# Interface substitutions in a minibinder against a YD repeat-containing protein

An arginine on a loop of the target, met by a cluster of binder glutamates, was the most distinctive residue of this site. The target was a YD repeat-containing protein from Pseudomonadota, and the binder was an 87-residue helical minibinder. All structures and binding outcomes described here came from computation, not experiment.

Target sequence: MSEMNEAPNVEECRYFLSCSGVRLPLKLLGPLEASELMNRNTYFRATYDAEGRIISCEKLVYGEVELRHDYAYGADGALVRARIAMGEDVSEIDCGADGVPLRS

Starting binder sequence: GMEEFLRELEELKKEFEELVKDFLEKYPDPPAYGKYVIKFLQAELRKFRAEIEEREDEEFLRQRLRELREIVEEIREVFREILEAKQ

The two are predicted to dock like this:
Amino acid sequence: MSEMNEAPNVEECRYFLSCSGVRLPLKLLGPLEASELMNRNTYFRATYDAEGRIISCEKLVYGEVELRHDYAYGADGALVRARIAMGEDVSEIDCGADGVPLRS
Amino acid sequence: GMEEFLRELEELKKEFEELVKDFLEKYPDPPAYGKYVIKFLQAELRKFRAEIEEREDEEFLRQRLRELREIVEEIREVFREILEAKQ
């Protein structure tokens, strides 16, 4: 029964109605409480690091993950890589090399 | 009504198709991010059609329409930025 071993875990799971735009990382909209998920066929589930930066998000449709993003940040806090899965299509995006327009 | 939403959807699809056509003429094999953006909006447009057919609440549909319009405008900007970075 080890309660405390490190700083509080950085991954938080939050839920949202939808997303806005296409720039990375995605902007999620319409916060939901976990209790509200039972009433919805479609919603987003996201995790965050200790600094409050989104590190993953998933779009769930009827209990299945339809879209998943995973984000990696550099030492300066800039997004450096994203892994995007849309069904069977998986893209590895190097934000420095692939000309990715980022939210600023 | 629902007919208004279907009309707006068709206008958005036409606008998006023109954006994609122009982009791919200039950059036939775009970077992975450009390809993702195209696939993403295609999926979102199909979802909006389904939401209309399921007769979702009109306020919900109007919010979704606003979100889709923002996505289309952002894609226009993103395509421009990708083309500028090509040099």

Binder helix 3 ran along the target's G21–R23 loop, where its E74, E77 and E81 formed salt bridges with target R23. Helix 2 contacted target V22 and the neighbouring strands. Each mutant was made from, and compared with, the best design so far, termed the baseline. Residues below belong to the binder unless assigned to the target.

## The contact faces of helices 2 and 3

With E67D/I75R/E81L in place, the target was predicted to be engaged far worse than by the baseline. E67 had grazed target S18, I75 had rested on target V22, and E81 had paired with target R23. The mutant could not be placed reliably on the target, and the effects of its substitutions could not be separated.

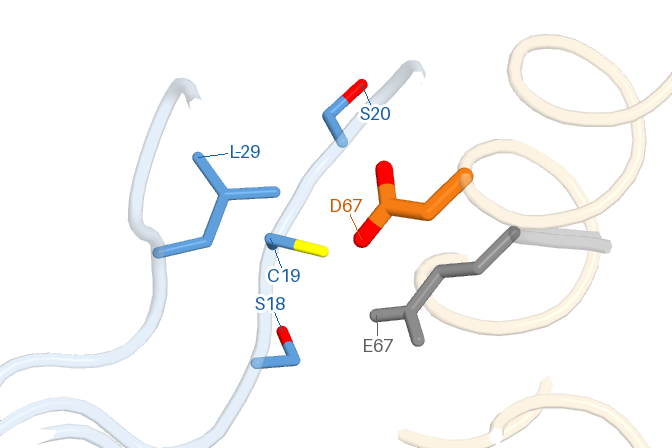
E67D near target S18, C19, S20 and L29, with the old side chain in gray, the new one in orange and target residues in blue. Throughout, dashed lines are the polar contacts of just the one model drawn; the description keeps to bonds found in a majority of the models.

After Y33F/F40Y/E74L, the binder was expected to bind more loosely. F33 lacked the hydroxyl for the hydrogen bond to the target V22 backbone, while Y40 kept its contact with that valine. L74 retained only target G21, giving up the glutamate's backbone hydrogen bonds and its salt bridge to target R23. These polar losses plausibly contributed.

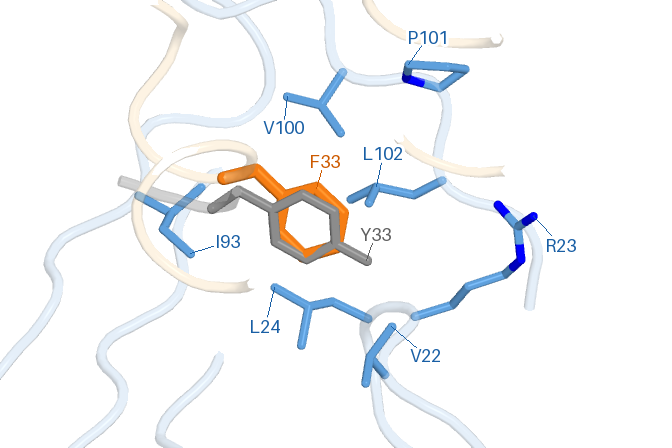
Y33F among target V22, L24, I93, V100 and L102.

Y36F/A43M/F60Y was flagged in the prediction as probably tighter than the baseline, and was carried forward. F36 lost the hydrogen bond to target H69 but stayed against target H69, I84 and M86 and added target L24. M43 reached target E66 and M86, where alanine had made little contact, and Y60 newly met target L17. Broader packing may explain the gain, although no substitution was isolated.

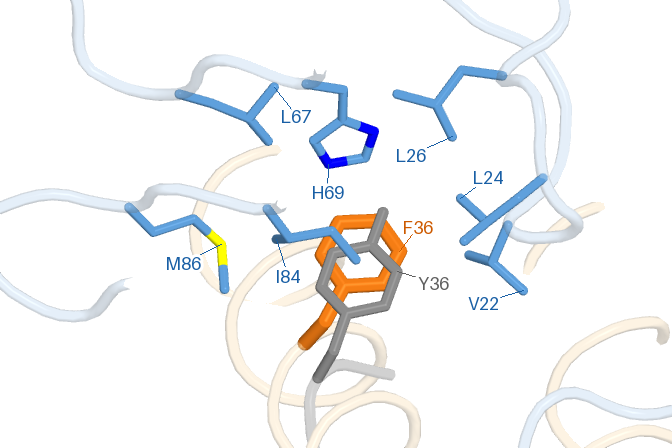
Y36F among target L24, H69, I84 and M86.

## Helix 3 and the target loops

The E74D mutant's predicted affinity was lower than that of the baseline. Aspartate kept the salt bridge to target R23 and the hydrogen bond to the target V22 backbone, but lost its packing and backbone hydrogen bond with the arginine. The position therefore seemed to need the reach of glutamate as well as its charge.

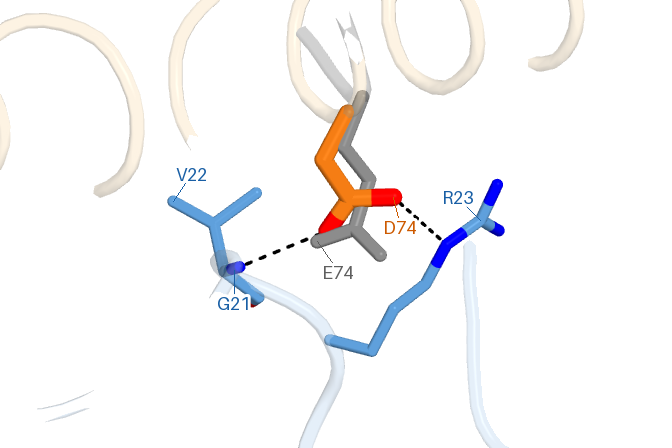
E74D beside target G21, V22 and R23.

Carrying E81R, the modelled complex appeared less stable than the baseline. E81 had paired with target R23 and lain against target P101, whereas R81 only brushed target V100. Target R23 also lost its salt bridge with E77 and its backbone hydrogen bond with E74, suggesting that removing this acid unsettled the wider network.

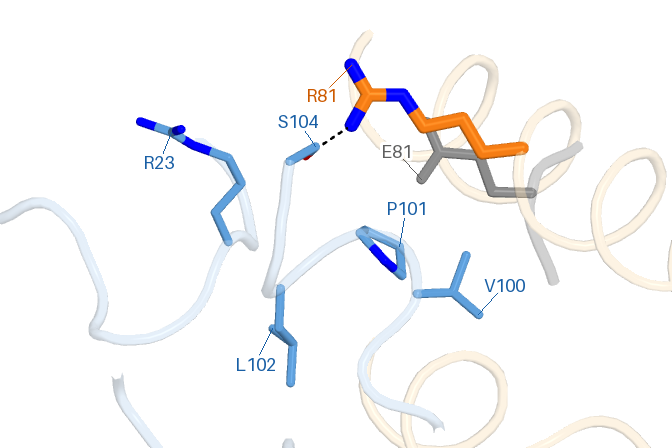
E81R near target R23, V100 and P101.

E81I left the binder's computed hold on the target looser than that of the baseline. Isoleucine made only marginal contact with target L102, and the same E74 and E77 interactions disappeared. Because a neutral side chain also fared worse, loss of the carboxylate was a simpler explanation for both mutants than repulsion alone.

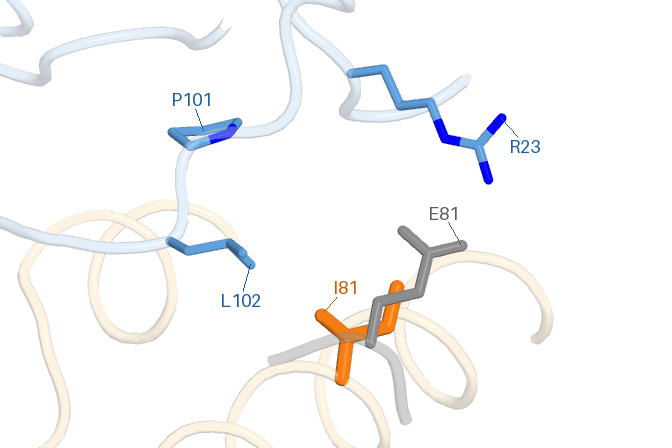
E81I near target R23, P101 and L102.

With I82N in place, modelled engagement of the target was worse than for the baseline. Nonpolar contact with target P101 gave way to a hydrogen bond to the target G99 backbone. P31 and Y33 gained contacts with target D98, but R64, I71 and V78 lost contacts along the target's C19–R23 stretch. The new interactions apparently did not repay those losses.

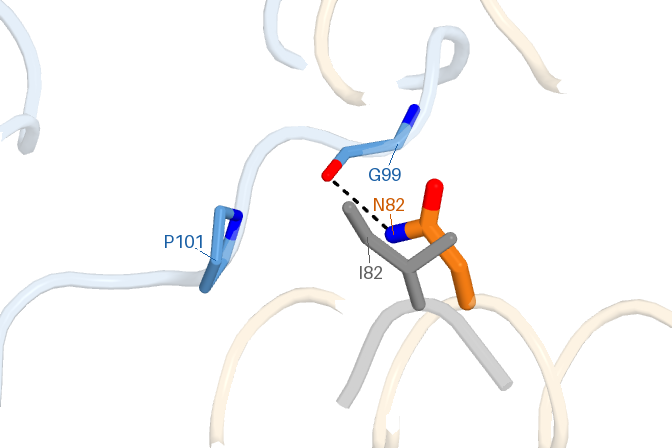
I82N beside target G99 and P101.

## The nonpolar surface around target V22

After V37Y, the binder was predicted to bind far more loosely. V37 had sat directly against target V22, and no dependable arrangement of the complex emerged with tyrosine. The aromatic ring was probably too large for the space between helix 2 and the target loop.

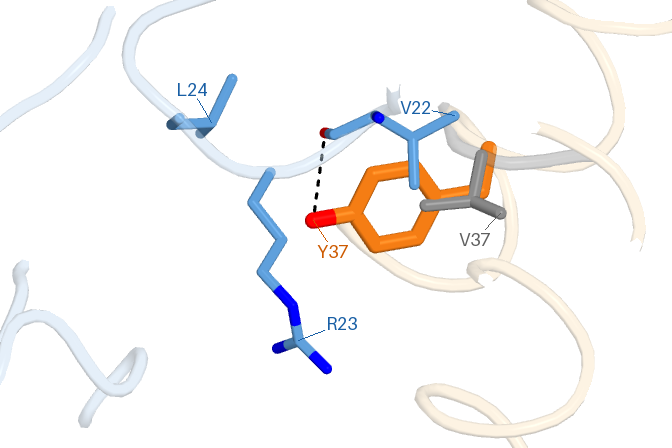
V37Y beside target V22, R23 and L24.

V37A was computed to be probably tighter than the baseline, and was retained. Alanine still touched target V22, while F36 gained target V22 and L26, and A85 gained target D98. The losses included the Y33 hydrogen bond to the target V22 backbone. Taken with the tyrosine result, this suggested that a small residue here let the neighbouring side chains settle against the target.

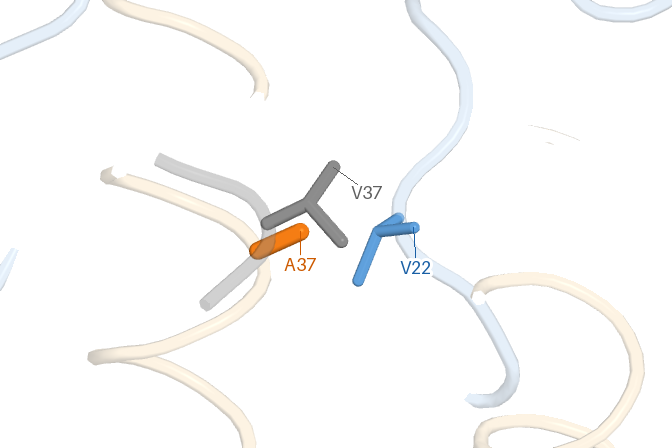
V37A beside target V22.

The F40L/R64I/V78E mutant's predicted affinity was far lower than that of the baseline. F40 had covered target C19, V22 and L67, R64 had hydrogen-bonded to the target C19 backbone, and V78 had lain against target R23 and P101. No reliable binding mode was found. A smaller side chain at 40, a lost hydrogen bond or a partly buried charge at 78 could each have contributed.

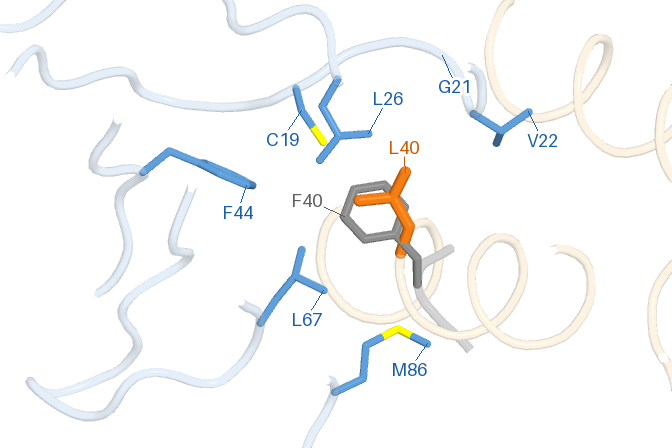
F40L among target C19, V22, L26 and L67.

Carrying F36S/I82R/A85L, the computed complex appeared less stable than the baseline. F36 had spanned target V22, L26, L67, H69 and M86, whereas serine only skimmed target I84, M86 and S91. R82 remained peripheral, L85 lost alanine's contact with target D98, and the binder shifted on the target. Removal of the ring was a plausible cause, but was not tested alone.

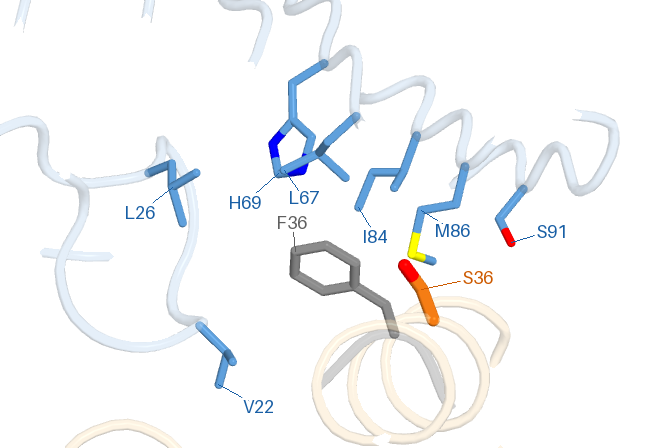
F36S among target V22, L67, H69, I84 and M86.

## Helix 2 and the target strands

K47D left the predicted hold on the target tighter, and this mutant became the baseline. Lysine had leaned on target T42 and, in the starting design, had lain close to the like-charged target K59. Aspartate formed a salt bridge with that lysine, which seemingly outweighed its proximity to target E66. Y33 also gained hydrogen bonds to the backbone of target V22 and R23.

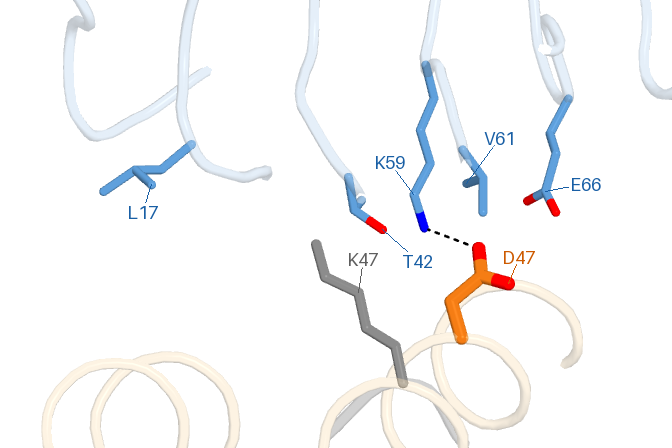
K47D near target T42, K59 and E66.

With K39S in place, the target was predicted to be engaged about as well as by the baseline, which stayed unchanged. Serine preserved contact with target M86 but lost the salt bridge to target D89. That ion pair may have contributed little, as is common when water competes for the charges.

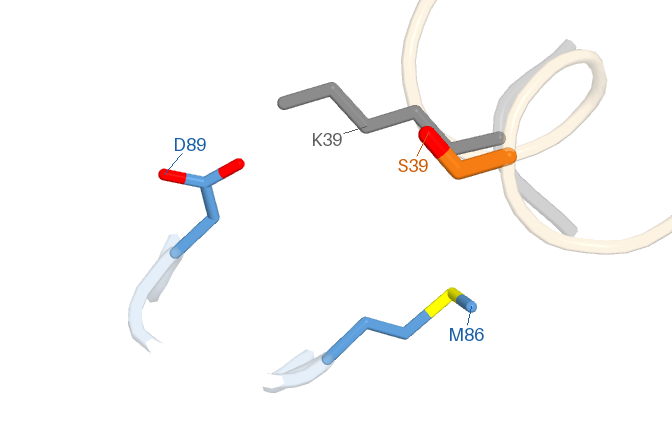
K39S beside target M86 and D89.

After E51F, the binder was expected to bind much as before, and the mutant was not adopted. Phenylalanine turned a glancing contact with target T42 into a firm one, and F36 gained target L67. Losses elsewhere, including the E54 hydrogen bond to target N41 and the E74 salt bridge to target R103, may have offset the added packing.

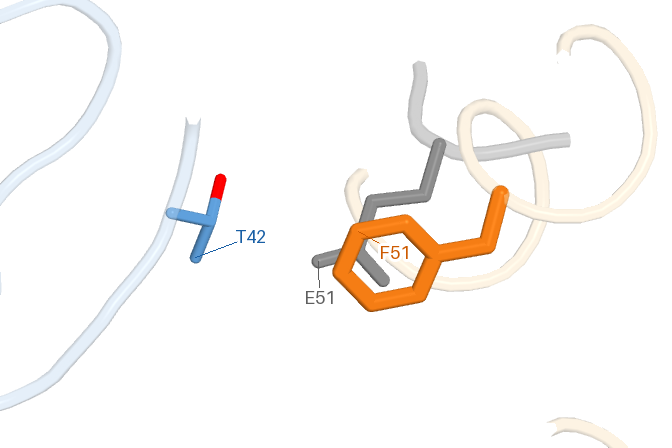
E51F beside target T42.

## The strand surface and the arginine loop

F36Q/M43D/I71R was flagged in the prediction as probably far looser than the baseline. It put polar or charged groups where F36 had met target H69, I84 and M86, M43 had met target K59, E66, L67 and M86, and I71 had met target S20 and G21. The combined loss of nonpolar surface may have mattered, but no trustworthy placement was obtained to show how.

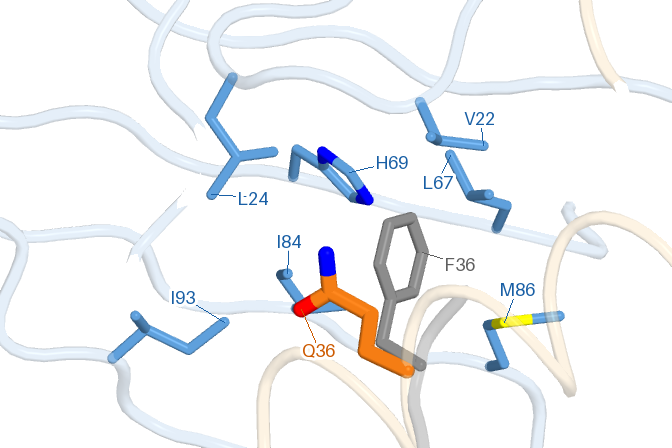
F36Q, laid onto the earlier design's pose, among target V22, H69, I84 and M86.

The E77S mutant's computed affinity was about the same as that of the baseline, so glutamate was kept. A hydrogen bond to target R23 replaced the salt bridge. Position 77 thus seemed not to require a charge, at least when a polar contact remained.

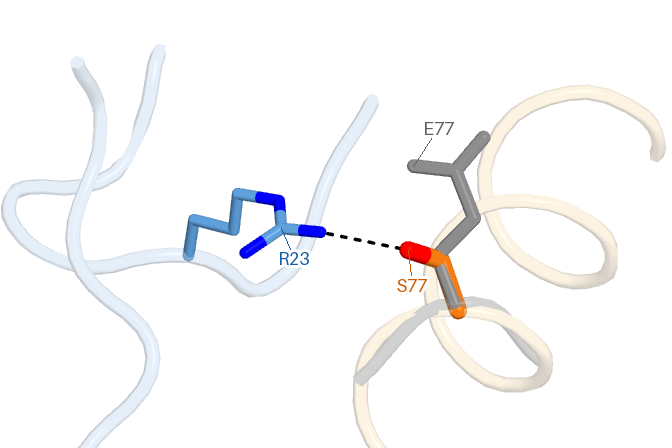
E77S beside target R23.

Carrying M43I/E81D/A85M, the modelled complex appeared about as stable as the baseline, which was retained. I43 kept target E66 and M86 but lost target K59 and L67, while M85 settled against target G99. D81 preserved the salt bridge to target R23 and contacted target P101. This was consistent with either acid serving at 81, although opposing effects could have cancelled.

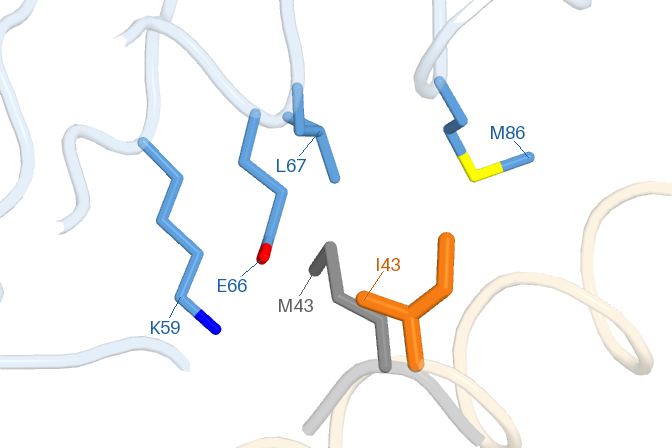
M43I among target K59, E66, L67 and M86.

M43D/E51F/V72L left the binder's predicted hold tighter than that of the baseline, and all three substitutions were adopted. D43 gave up methionine's packing and lay near the like-charged target E66, F51 rested on target T42, and position 72 had no persistent target contact before or after. These contacts did not explain the gain. E51F alone had made little difference, and the other two substitutions were never isolated.

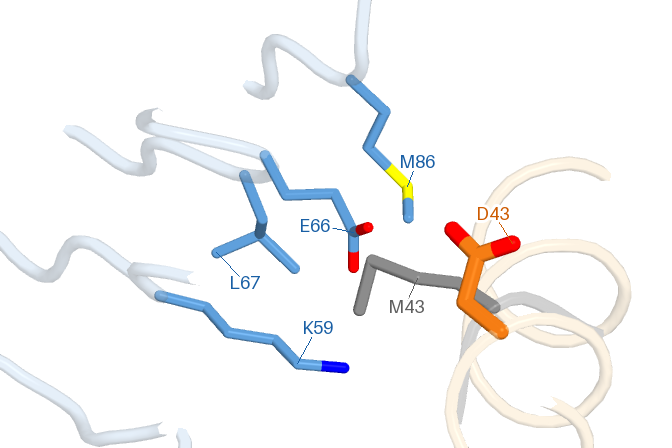
M43D among target K59, E66, L67 and M86.

## The complete interface

The M43D/E51F/V72L mutant was the best design overall and was predicted to bind far better than the starting design, with a confidently modelled interface. It differed from the start by Y36F/V37A/A43D/K47D/E51F/F60Y/V72L.

Final binder sequence: GMEEFLRELEELKKEFEELVKDFLEKYPDPPAYGKFAIKFLQDELRDFRAFIEEREDEEYLRQRLRELREILEEIREVFREILEAKQ

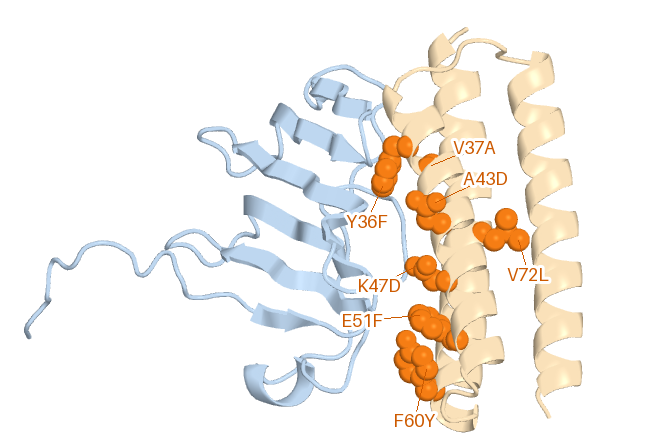
The final complex, with the target in pale blue, the binder in pale orange and side chains that differ from the start as orange spheres.

The predictions favored a binder that offered acids to target R23 and nonpolar side chains to target V22. Position 74 was best served by glutamate, long enough to reach the backbone of both residues, and position 81 by an acid, whereas 77 tolerated serine. Y33, F36, F40 and I75 surrounded target V22, with the ring of F36 extending over target H69, I84 and M86. Position 37 did best with alanine, and aspartate at 47 complemented target K59 alongside E44. F36, D43, F51, Y60 and L72 improved the predictions only within combinations, so their individual merits remained uncertain.

The predictions argued against a bulky residue at 37, a shorter acid at 74, a basic or nonpolar residue at 81, and asparagine in place of isoleucine at 82. They also disfavored every combination that made position 36 small or polar and nonaromatic, or that placed a charge at the nonpolar contact positions 71, 75 or 78.